# Side-chain swaps in a minibinder against Csm2

The target was Csm2, a Cms protein of a bacterial CRISPR system: MTNPRKPMTAGEQFAQRLVSGKTLELIITGNSSESIQALTQAAEQIGSELARNVTTSQIRNIFGTVRMIEQDVKGLSEDAPLPIQVQRSLQMLRPKLAYQYGRVQGHDDAPKKQAMGALNAILSDAIGLVGTRVQNFRNFMDFFEAILAYHRRFGGSNN

The starting design was a minibinder of 64 residues: GLSPRTNAILAEQAFAVIYKLSLQIGAVERRGGSADNRAELRRLKRERRRVRRIKDGLMDAMLA

Here is the predicted structure of the unmutated complex.
Amino acid sequence: MTNPRKPMTAGEQFAQRLVSGKTLELIITGNSSESIQALTQAAEQIGSELARNVTTSQIRNIFGTVRMIEQDVKGLSEDAPLPIQVQRSLQMLRPKLAYQYGRVQGHDDAPKKQAMGALNAILSDAIGLVGTRVQNFRNFMDFFEAILAYHRRFGGSNN
Amino acid sequence: GLSPRTNAILAEQAFAVIYKLSLQIGAVERRGGSADNRAELRRLKRERRRVRRIKDGLMDAMLA
């Protein structure tokens, strides 16, 4: 779905500085001490860097949707395939993220636009890495929740 | 109620417990399907579900 010849937005460039694609793949698809360390370190960096420019209300709807999807995987083995309806619901988060990014006013490099663009790019790429495995969905969930926890810890706005 | 920052710190602690349990579960799964291993696996998974429930409550409180 990416167009490798199109210039990256400021948000996409910021996303790559916060977490590389290789690190993100390790976070979502891994199950080792190294992947857990990568998850927590990246989530701390993302949460702290976005605290000034992404509000809690901007990501609350997205998080609520992810929590609803998670209910459909409760009780499944980590080794189980992710149910098709869960895969579809997870993919439908991508346009919701893009909409939240598109609503932010300003040029691509304005601080709030850039920050939401980074969050959009990171979470959309993470969703793409989940594939068909329950384990990967739970890693995605852990990653998103850790970002939210660090965001609040480092002063993310309630509004 | 606890402050959002305090709830975030507690959620981080719950994540650490969940991660330790997940590593233990993986190790037991790799040891194979003996009756003792299956029983230990069920216990670890039950414990992880309990901590996940606590973590979910902390996330909700943090965002309230």
């Amino acid at each position: 779905m990416t167009n490798p010849r199109k210039p990256m937005t400021a948000g996409e460039q910021f996303a790559q500085r916060l977490v590389s694609g290789k690190t993100l793949e390790l976070i979502i698809t891994g199950n080792s001490s190294e992947s857990i360390q990568a998850l927590t370190q990246a989530a701390e960096q993302i949460g702290s860097e976005l605290a000034r420019n992404v509000t809690t209300s901007q990501i609350r709807n997205i998080f609520g949707t992810v929590r609803m999807i998670e209910q459909d995987v409760k009780g499944l083995s980590e080794d189980a395939p992710l149910p098709i309806q869960v895969q579809r619901s997870l993919q439908m988060l991508r346009p919701k993220l893009a909409y939240q990014y598109g609503r932010v006013q300003g040029h691509d490099d304005a601080p709030k636009k850039q920050a939401m663009g980074a969050l959009n790019a990171i979470l959309s790429d993470a969703i793409g890495l989940v594939g068909t495995r329950v384990q990967n969905f739970r890693n995605f969930m852990d990653f998103f929740e850790a970002i939210l926890a660090y965001h609040r810890r480092f002063g993310g706005s309630n509004n | 109620g606890l402050s959002p920052r305090t709830n975030a710190i507690l959620a981080e602690q719950a994540f650490a417990v969940i991660y330790k349990l997940s590593l233990q579960i993986g190790a037991v799964e790799r040891r194979g399907g003996s009756a003792d291993n299956r029983a230990e696996l069920r216990r670890l998974k039950r414990e992880r579900r309990r901590v996940r429930r606590i973590k979910d409550g902390l996330m909700d409180a943090m965002l309230a």

The site combined nonpolar target residues, including Ile36, Phe63, Ala146, Leu148 and Ala149, with charged ones such as Glu78, Asp79, Asp142, Glu145, Arg152 and Arg153. Most lay in helices, although Glu78 and Asp79 sat in a loop. The binder met this surface with two helices of its own.

Every structure here, and every gain, loss or tie, was computed rather than measured. Each mutant was made from, and compared with, the best design so far, called the reference.

## Leu23→Ile and Arg52→Lys

Leu23, in the binder's first helix, rested against target Ile36. Arg52, in the second, formed a salt bridge with target Glu78 and lay near the like-charged Arg138. The sequence containing both swaps was predicted to bind more loosely, so the start remained the reference.

Ile23 touched target Ser33 instead, and Lys52 found no lasting partner. Altered branching and shorter reach may both have mattered, conservative though the swaps looked.

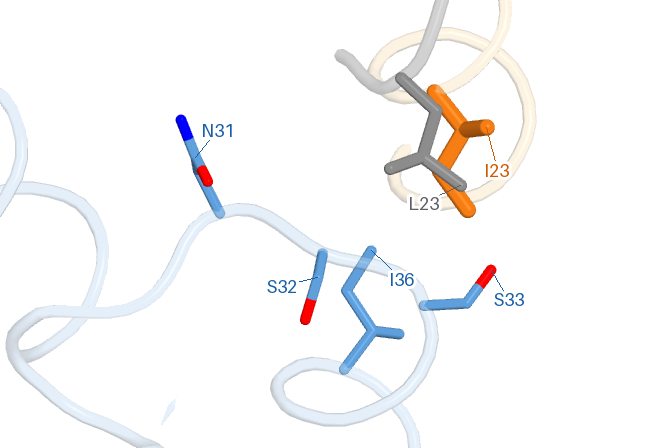
Leu23→Ile near target Asn31, Ser32, Ser33 and Ile36, with the old side chain gray, the new one orange and target residues blue. Each close-up shows one of several predicted models, with close polar atoms joined by dashes; only those that persist from model to model count as bonds in the text.

## Arg5→Gln, Phe15→Leu and Leu58→Tyr

In the first helix, Arg5 lay against target Arg153, and Phe15 against Glu145 and Ala146. Leu58, in the second, made no consistent contact. With these swaps the modelled complex strengthened, and the mutant became the reference.

Gln5 only grazed target Arg152 and Arg153, Leu15 kept Ala146, and Tyr58 stayed unengaged. Binder Glu12 and Tyr19 gained contacts with target Ala149 and Leu39, respectively. Less charge repulsion and a closer fit were plausible reasons, though no swap was tested alone.

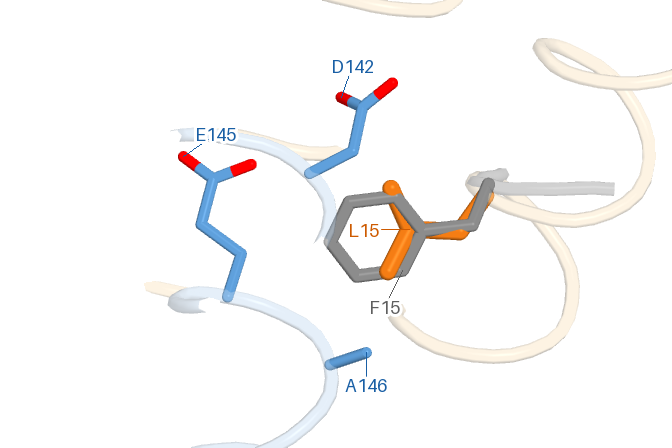
Phe15→Leu beside target Asp142, Glu145 and Ala146.

## Glu12→Gln, Arg52→Leu and Met59→Ser

Glu12, in the first helix, touched target Ala149 and Tyr150 and paired with Arg153. In the second, Arg52 bridged to target Glu78, while Met59 nestled against Phe63, Glu145 and Leu148. The variant was predicted to lose much of its affinity and was dropped.

It could not be placed reliably on the target. Two charges and a long nonpolar side chain had gone together, so the blame could not be divided.

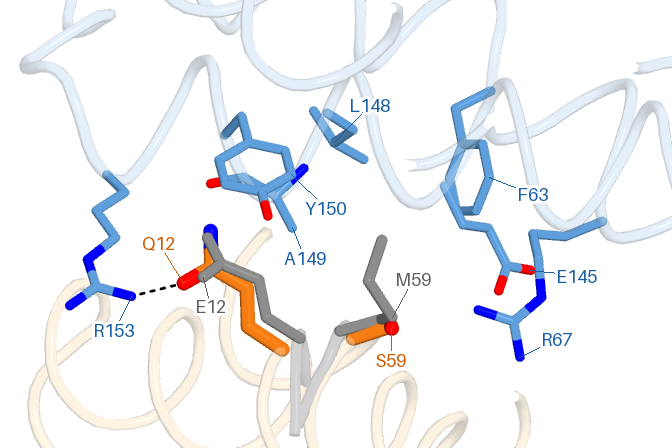
Glu12→Gln and Met59→Ser with target Phe63, Arg67, Glu145, Leu148, Ala149, Tyr150 and Arg153.

## Gln5→Glu

Binder Gln5 only brushed target Arg152 and Arg153. Judging by the prediction, this swap probably made no difference to binding, and the reference stood.

Glu5 was just as loosely engaged and formed no salt bridge, which may explain why its complementary charge earned nothing. Binder Ala8 also lost touch with target Arg153, and Met62 lost its backbone hydrogen bond to target Arg152.

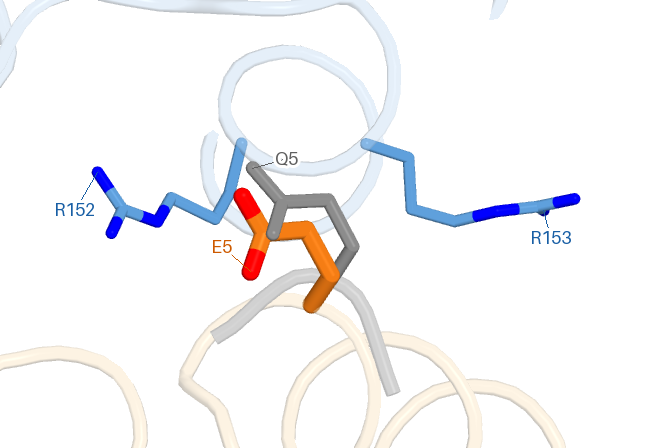
Gln5→Glu beside target Arg152 and Arg153.

## Met59→Arg

Binder Met59 lay against target Phe63, Glu145 and Leu148. The sequence containing arginine here was predicted to bind far more loosely, so methionine stayed.

No trustworthy bound arrangement emerged. Even with Glu145 nearby, a charged group probably suited the greasy Phe63 and Leu148 poorly, since burying a charge means stripping away its water.

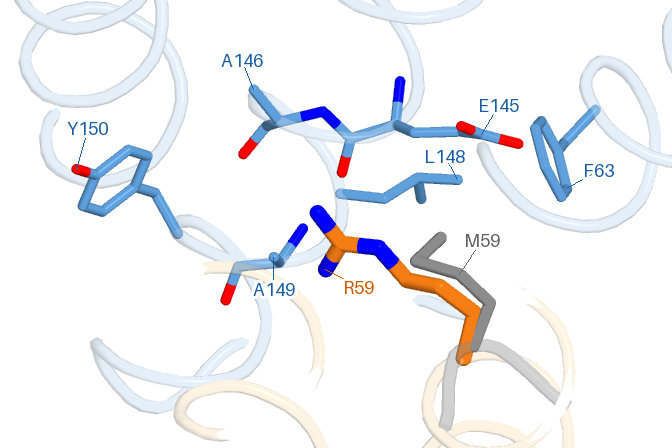
Met59→Arg, laid onto the earlier design's pose, with target Phe63, Glu145, Ala146, Leu148, Ala149 and Tyr150.

## Lys55→His

Lys55, in the second helix, lay along target Glu145 and formed a salt bridge with it. Owing to this swap, the computed complex weakened greatly, and lysine was retained.

His55 still touched Glu145 but made no bridge, as expected of a shorter, mostly neutral side chain. The interface also shifted: binder Arg52 left target Glu78 for Asp142, binder Tyr19 hydrogen-bonded to Asp142, and binder Ala8 and Leu15 lost contacts. The lysine's bridge may therefore have helped hold both helices in position.

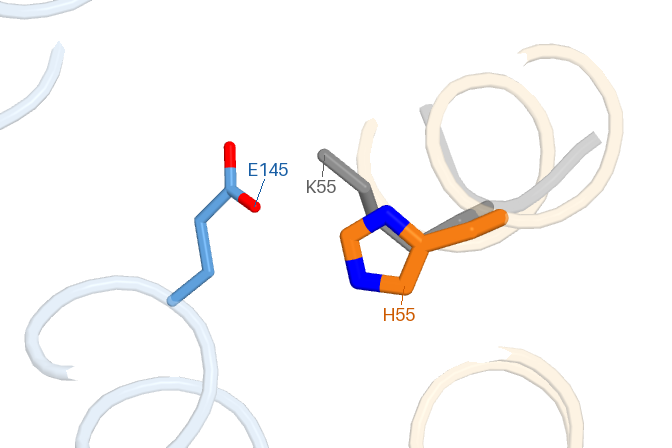
Lys55→His beside target Glu145.

## Gln5→Ser, Leu15→Phe and Leu23→Tyr

Along the first helix, Gln5 skimmed target Arg152 and Arg153, Leu15 touched Ala146, and Leu23 covered Ser32, Ser33 and Ile36. This variant suffered a large loss of predicted affinity and was set aside.

Ser5 grazed target Arg152, Phe15 reached Glu145 and Ala146 again, and Tyr23 kept only a faint contact with Ser33. Losing the nonpolar contact with Ile36 was a plausible cause, though the other swaps could have contributed.

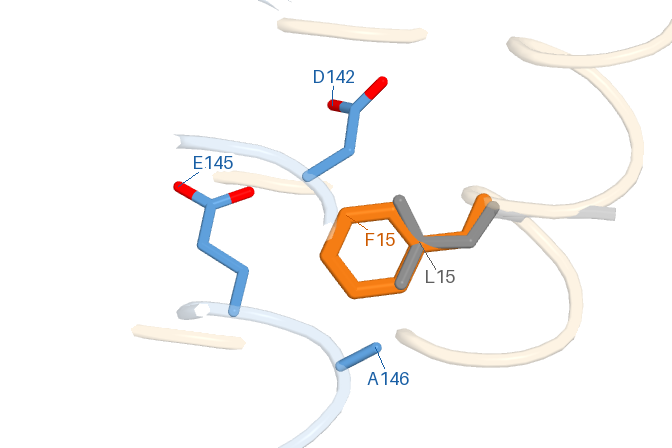
Leu15→Phe with target Asp142, Glu145 and Ala146.

## Ala8→Leu, Leu15→Ala and Leu23→Val

Ala8, also in the first helix, sat against target Ala149, Arg152 and Arg153. Leu15 met target Ala146, and Leu23 the patch around Ile36. By the computed estimate, the swaps probably impaired binding severely, and none was kept.

The binder's placement became uncertain. Enlarging one side chain while shrinking two others on the same face may have kept the helix from lying flat.

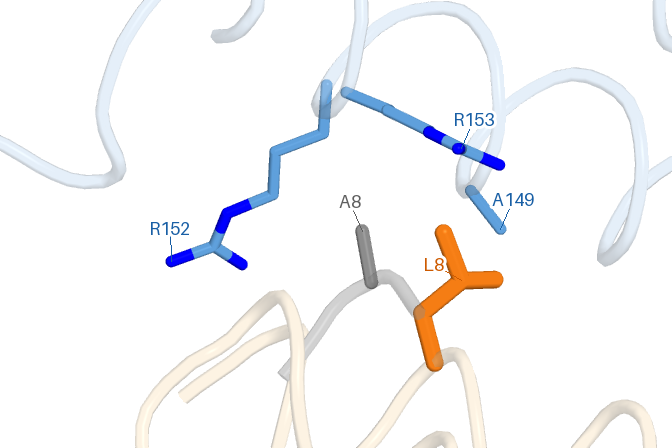
Ala8→Leu beside target Ala149, Arg152 and Arg153.

## Ala8→Glu and Arg48→Lys

Binder Ala8 was tucked against target Ala149, Arg152 and Arg153, while Arg48, in the second helix, paired with target Glu78. The sequence containing these swaps was expected to bind much more loosely and was discarded.

There was no dependable structure to inspect. Glutamate may have lacked room despite the nearby arginines, or lysine may have served Glu78 less well.

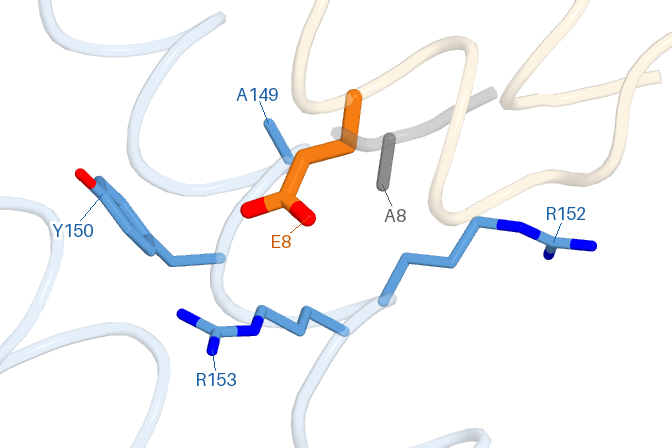
Ala8→Glu with target Ala149, Tyr150, Arg152 and Arg153.

## Pro4→Lys, Arg52→Pro and Met59→Glu

Pro4, early in the first helix, touched target Arg152. Binder Arg52 paired with Glu78, and binder Met59 met Phe63, Glu145 and Leu148. With these swaps the modelled complex weakened sharply, leaving the reference unchanged.

No convincing binding mode was found, and each swap was suspect. Lysine brought like charge toward Arg152, proline tends to break a helix, and glutamate would have faced nonpolar residues and another acid.

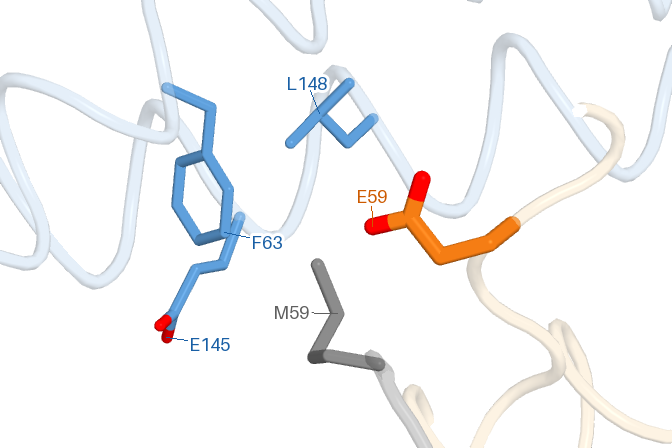
Met59→Glu, laid onto the earlier design's pose, with target Phe63, Glu145 and Leu148.

## Tyr19→Phe

Tyr19, in the first helix, contacted target Ile36, Leu39, Thr40 and Asp142. The phenylalanine variant was predicted to gain a great deal of affinity and became the reference.

Phe19 kept Ile36, Leu39 and Asp142 and added no partner, so the contacts alone did not explain the gain. The swap removed only a hydroxyl, which at the tip of the ring may have been crowded or costly to bury.

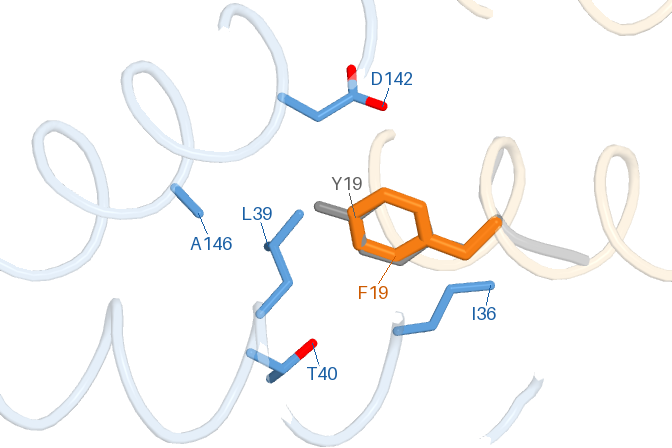
Tyr19→Phe among target Ile36, Leu39, Thr40, Asp142 and Ala146.

## Glu12→Ile and Glu29→Lys

Binder Glu12 touched target Ala149, Tyr150 and Arg153, forming a salt bridge with the last. Glu29, late in the first helix, had no regular partner. Together the swaps probably improved binding, according to the prediction, and both entered the reference.

Ile12 gave up Arg153 but kept Ala149 and Tyr150, while Lys29 bridged to target Asp79. Binder Arg52 gained contact with target Arg138, and Leu15 lost one with target Glu145. The better nonpolar match, the new charge pair or both could have helped.

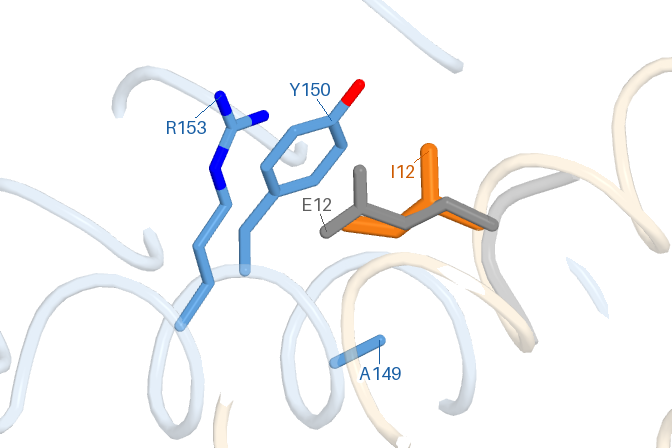
Glu12→Ile beside target Ala149, Tyr150 and Arg153.

## Ile9→Ala, Phe19→Leu and Ala64→Ile

In the first helix, Ile9 leaned on target Arg153, and Phe19 on Ile36, Leu39 and Asp142. Ala64, at the binder's tail, brushed target Arg152. The sequence containing these swaps was predicted to bind about as tightly, and the reference was kept.

Ala9 lost Arg153, Leu19 lost Leu39, and Ile64 remained marginal. Binder Leu15 picked up target Asp142, while Arg52 no longer pressed against target Arg138. The lost contacts seemed dispensable, unless gains offset them.

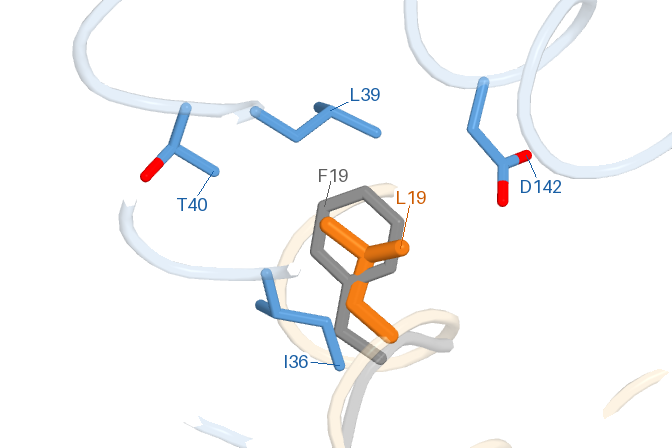
Phe19→Leu with target Ile36, Leu39, Thr40 and Asp142.

## Gln13→Arg, Phe19→Ser and Gly33→Pro

Neither Gln13, in the first helix, nor Gly33, in a binder loop, consistently reached the target, whereas Phe19 met Ile36, Leu39 and Asp142. The variant was expected to keep roughly the affinity of the reference and did not replace it.

Ser19 touched only Ile36, and Arg13 and Pro33 stayed unengaged. Binder Leu15 regained target Glu145, and Arg52 eased away from target Arg138. Although the other swaps might have compensated, this suggested that the earlier gain at position 19 came more from removing tyrosine than from any need for phenylalanine.

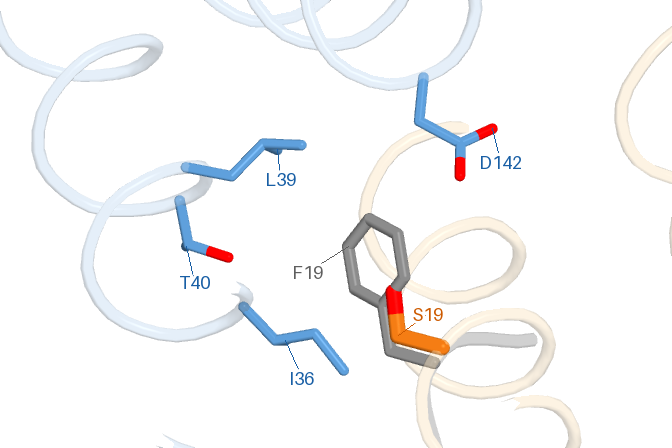
Phe19→Ser with target Ile36, Leu39, Thr40 and Asp142.

## Gln5→Leu

In this reference, binder Gln5 rested on target Arg153. The swap probably left binding about the same, as computed, so glutamine stayed.

Leu5 made the same contact, while binder Ala8 lost its own with Arg153. This position appeared to care little whether it held glutamine, glutamate or leucine.

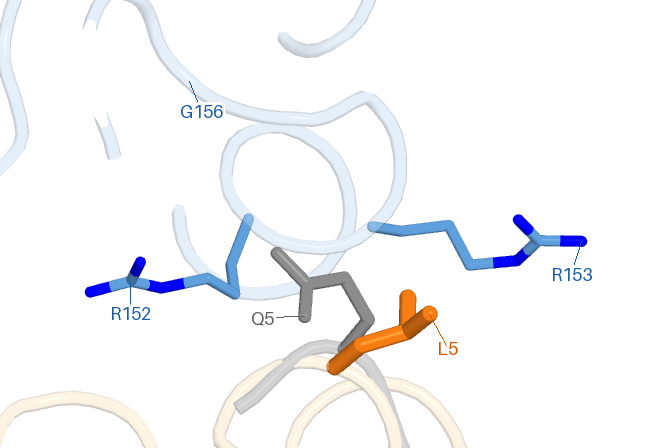
Gln5→Leu near target Arg152, Arg153 and Gly156.

## Leu23→Tyr and Met62→Trp

Binder Leu23 covered target Ser32, Ser33 and Ile36. Met62, late in the second helix, touched target Leu148, Ala149 and Arg152, with a backbone hydrogen bond to the last. Owing to these swaps, the predicted complex weakened greatly, and neither was adopted.

Tyr23 held only Ser33. Trp62 kept methionine's neighbours and added target Phe63, but its backbone bond went to target Arg60, and binder Asp56 came near the like-charged target Glu70. Both Tyr23 mutants lost that position's Ile36 contact and fared badly, though neither isolated the swap, and the bulky tryptophan may also have shifted its helix.

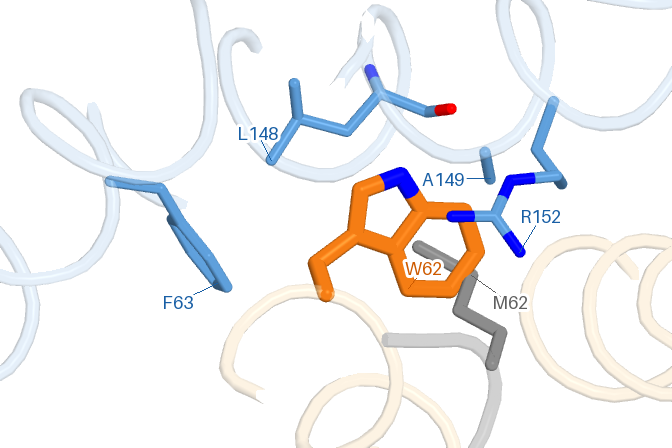
Met62→Trp, with the old binder laid onto the new pose, beside target Phe63, Leu148, Ala149 and Arg152.

## The final design

The best design overall was the mutant that added Glu12→Ile and Glu29→Lys: GLSPQTNAILAIQALAVIFKLSLQIGAVKRRGGSADNRAELRRLKRERRRVRRIKDGYMDAMLA

It also carried Arg5→Gln, Phe15→Leu, Tyr19→Phe and Leu58→Tyr. Its interface was modelled with confidence, and its predicted binding was far better than that of the start.

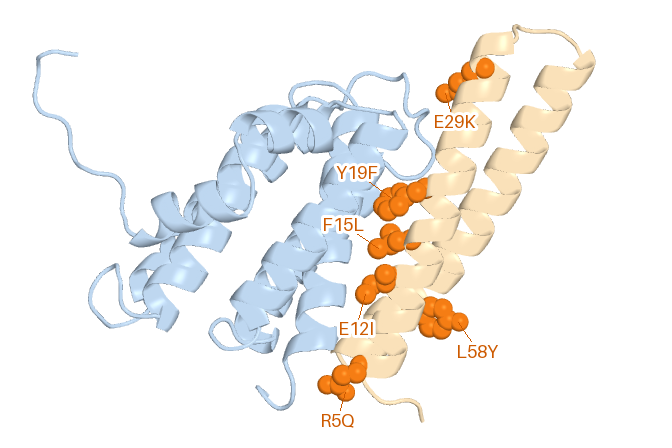
The final complex, with the target pale blue, the binder pale orange and side chains that differ from the start as orange spheres.

## What Csm2 wanted from a binder

Along the first helix, the predictions favored a largely nonpolar face: a small Ala8 against target Ala149, Ile12 against Ala149 and Tyr150, Leu15 against Ala146, and Leu23 against Ile36. These preferences all came from combined swaps. Position 19 clearly preferred phenylalanine to tyrosine, although mutants carrying leucine or serine there held level.

On the second helix, the firmest predictions favored a flexible, nonpolar Met59 against target Phe63 and Leu148, and a positive Lys55 paired with target Glu145. Binder Met62 and Leu63 extended the nonpolar patch. Salt bridges linked binder Lys29 to target Asp79, Arg48 and Arg52 to target Glu78, and Asp60 to target Arg67.

The predictions argued against charge at position 59, histidine at 55 and tyrosine at 19. More tentatively, they disfavored larger residues at 8, tryptophan at 62, and replacing Leu23 or Arg52.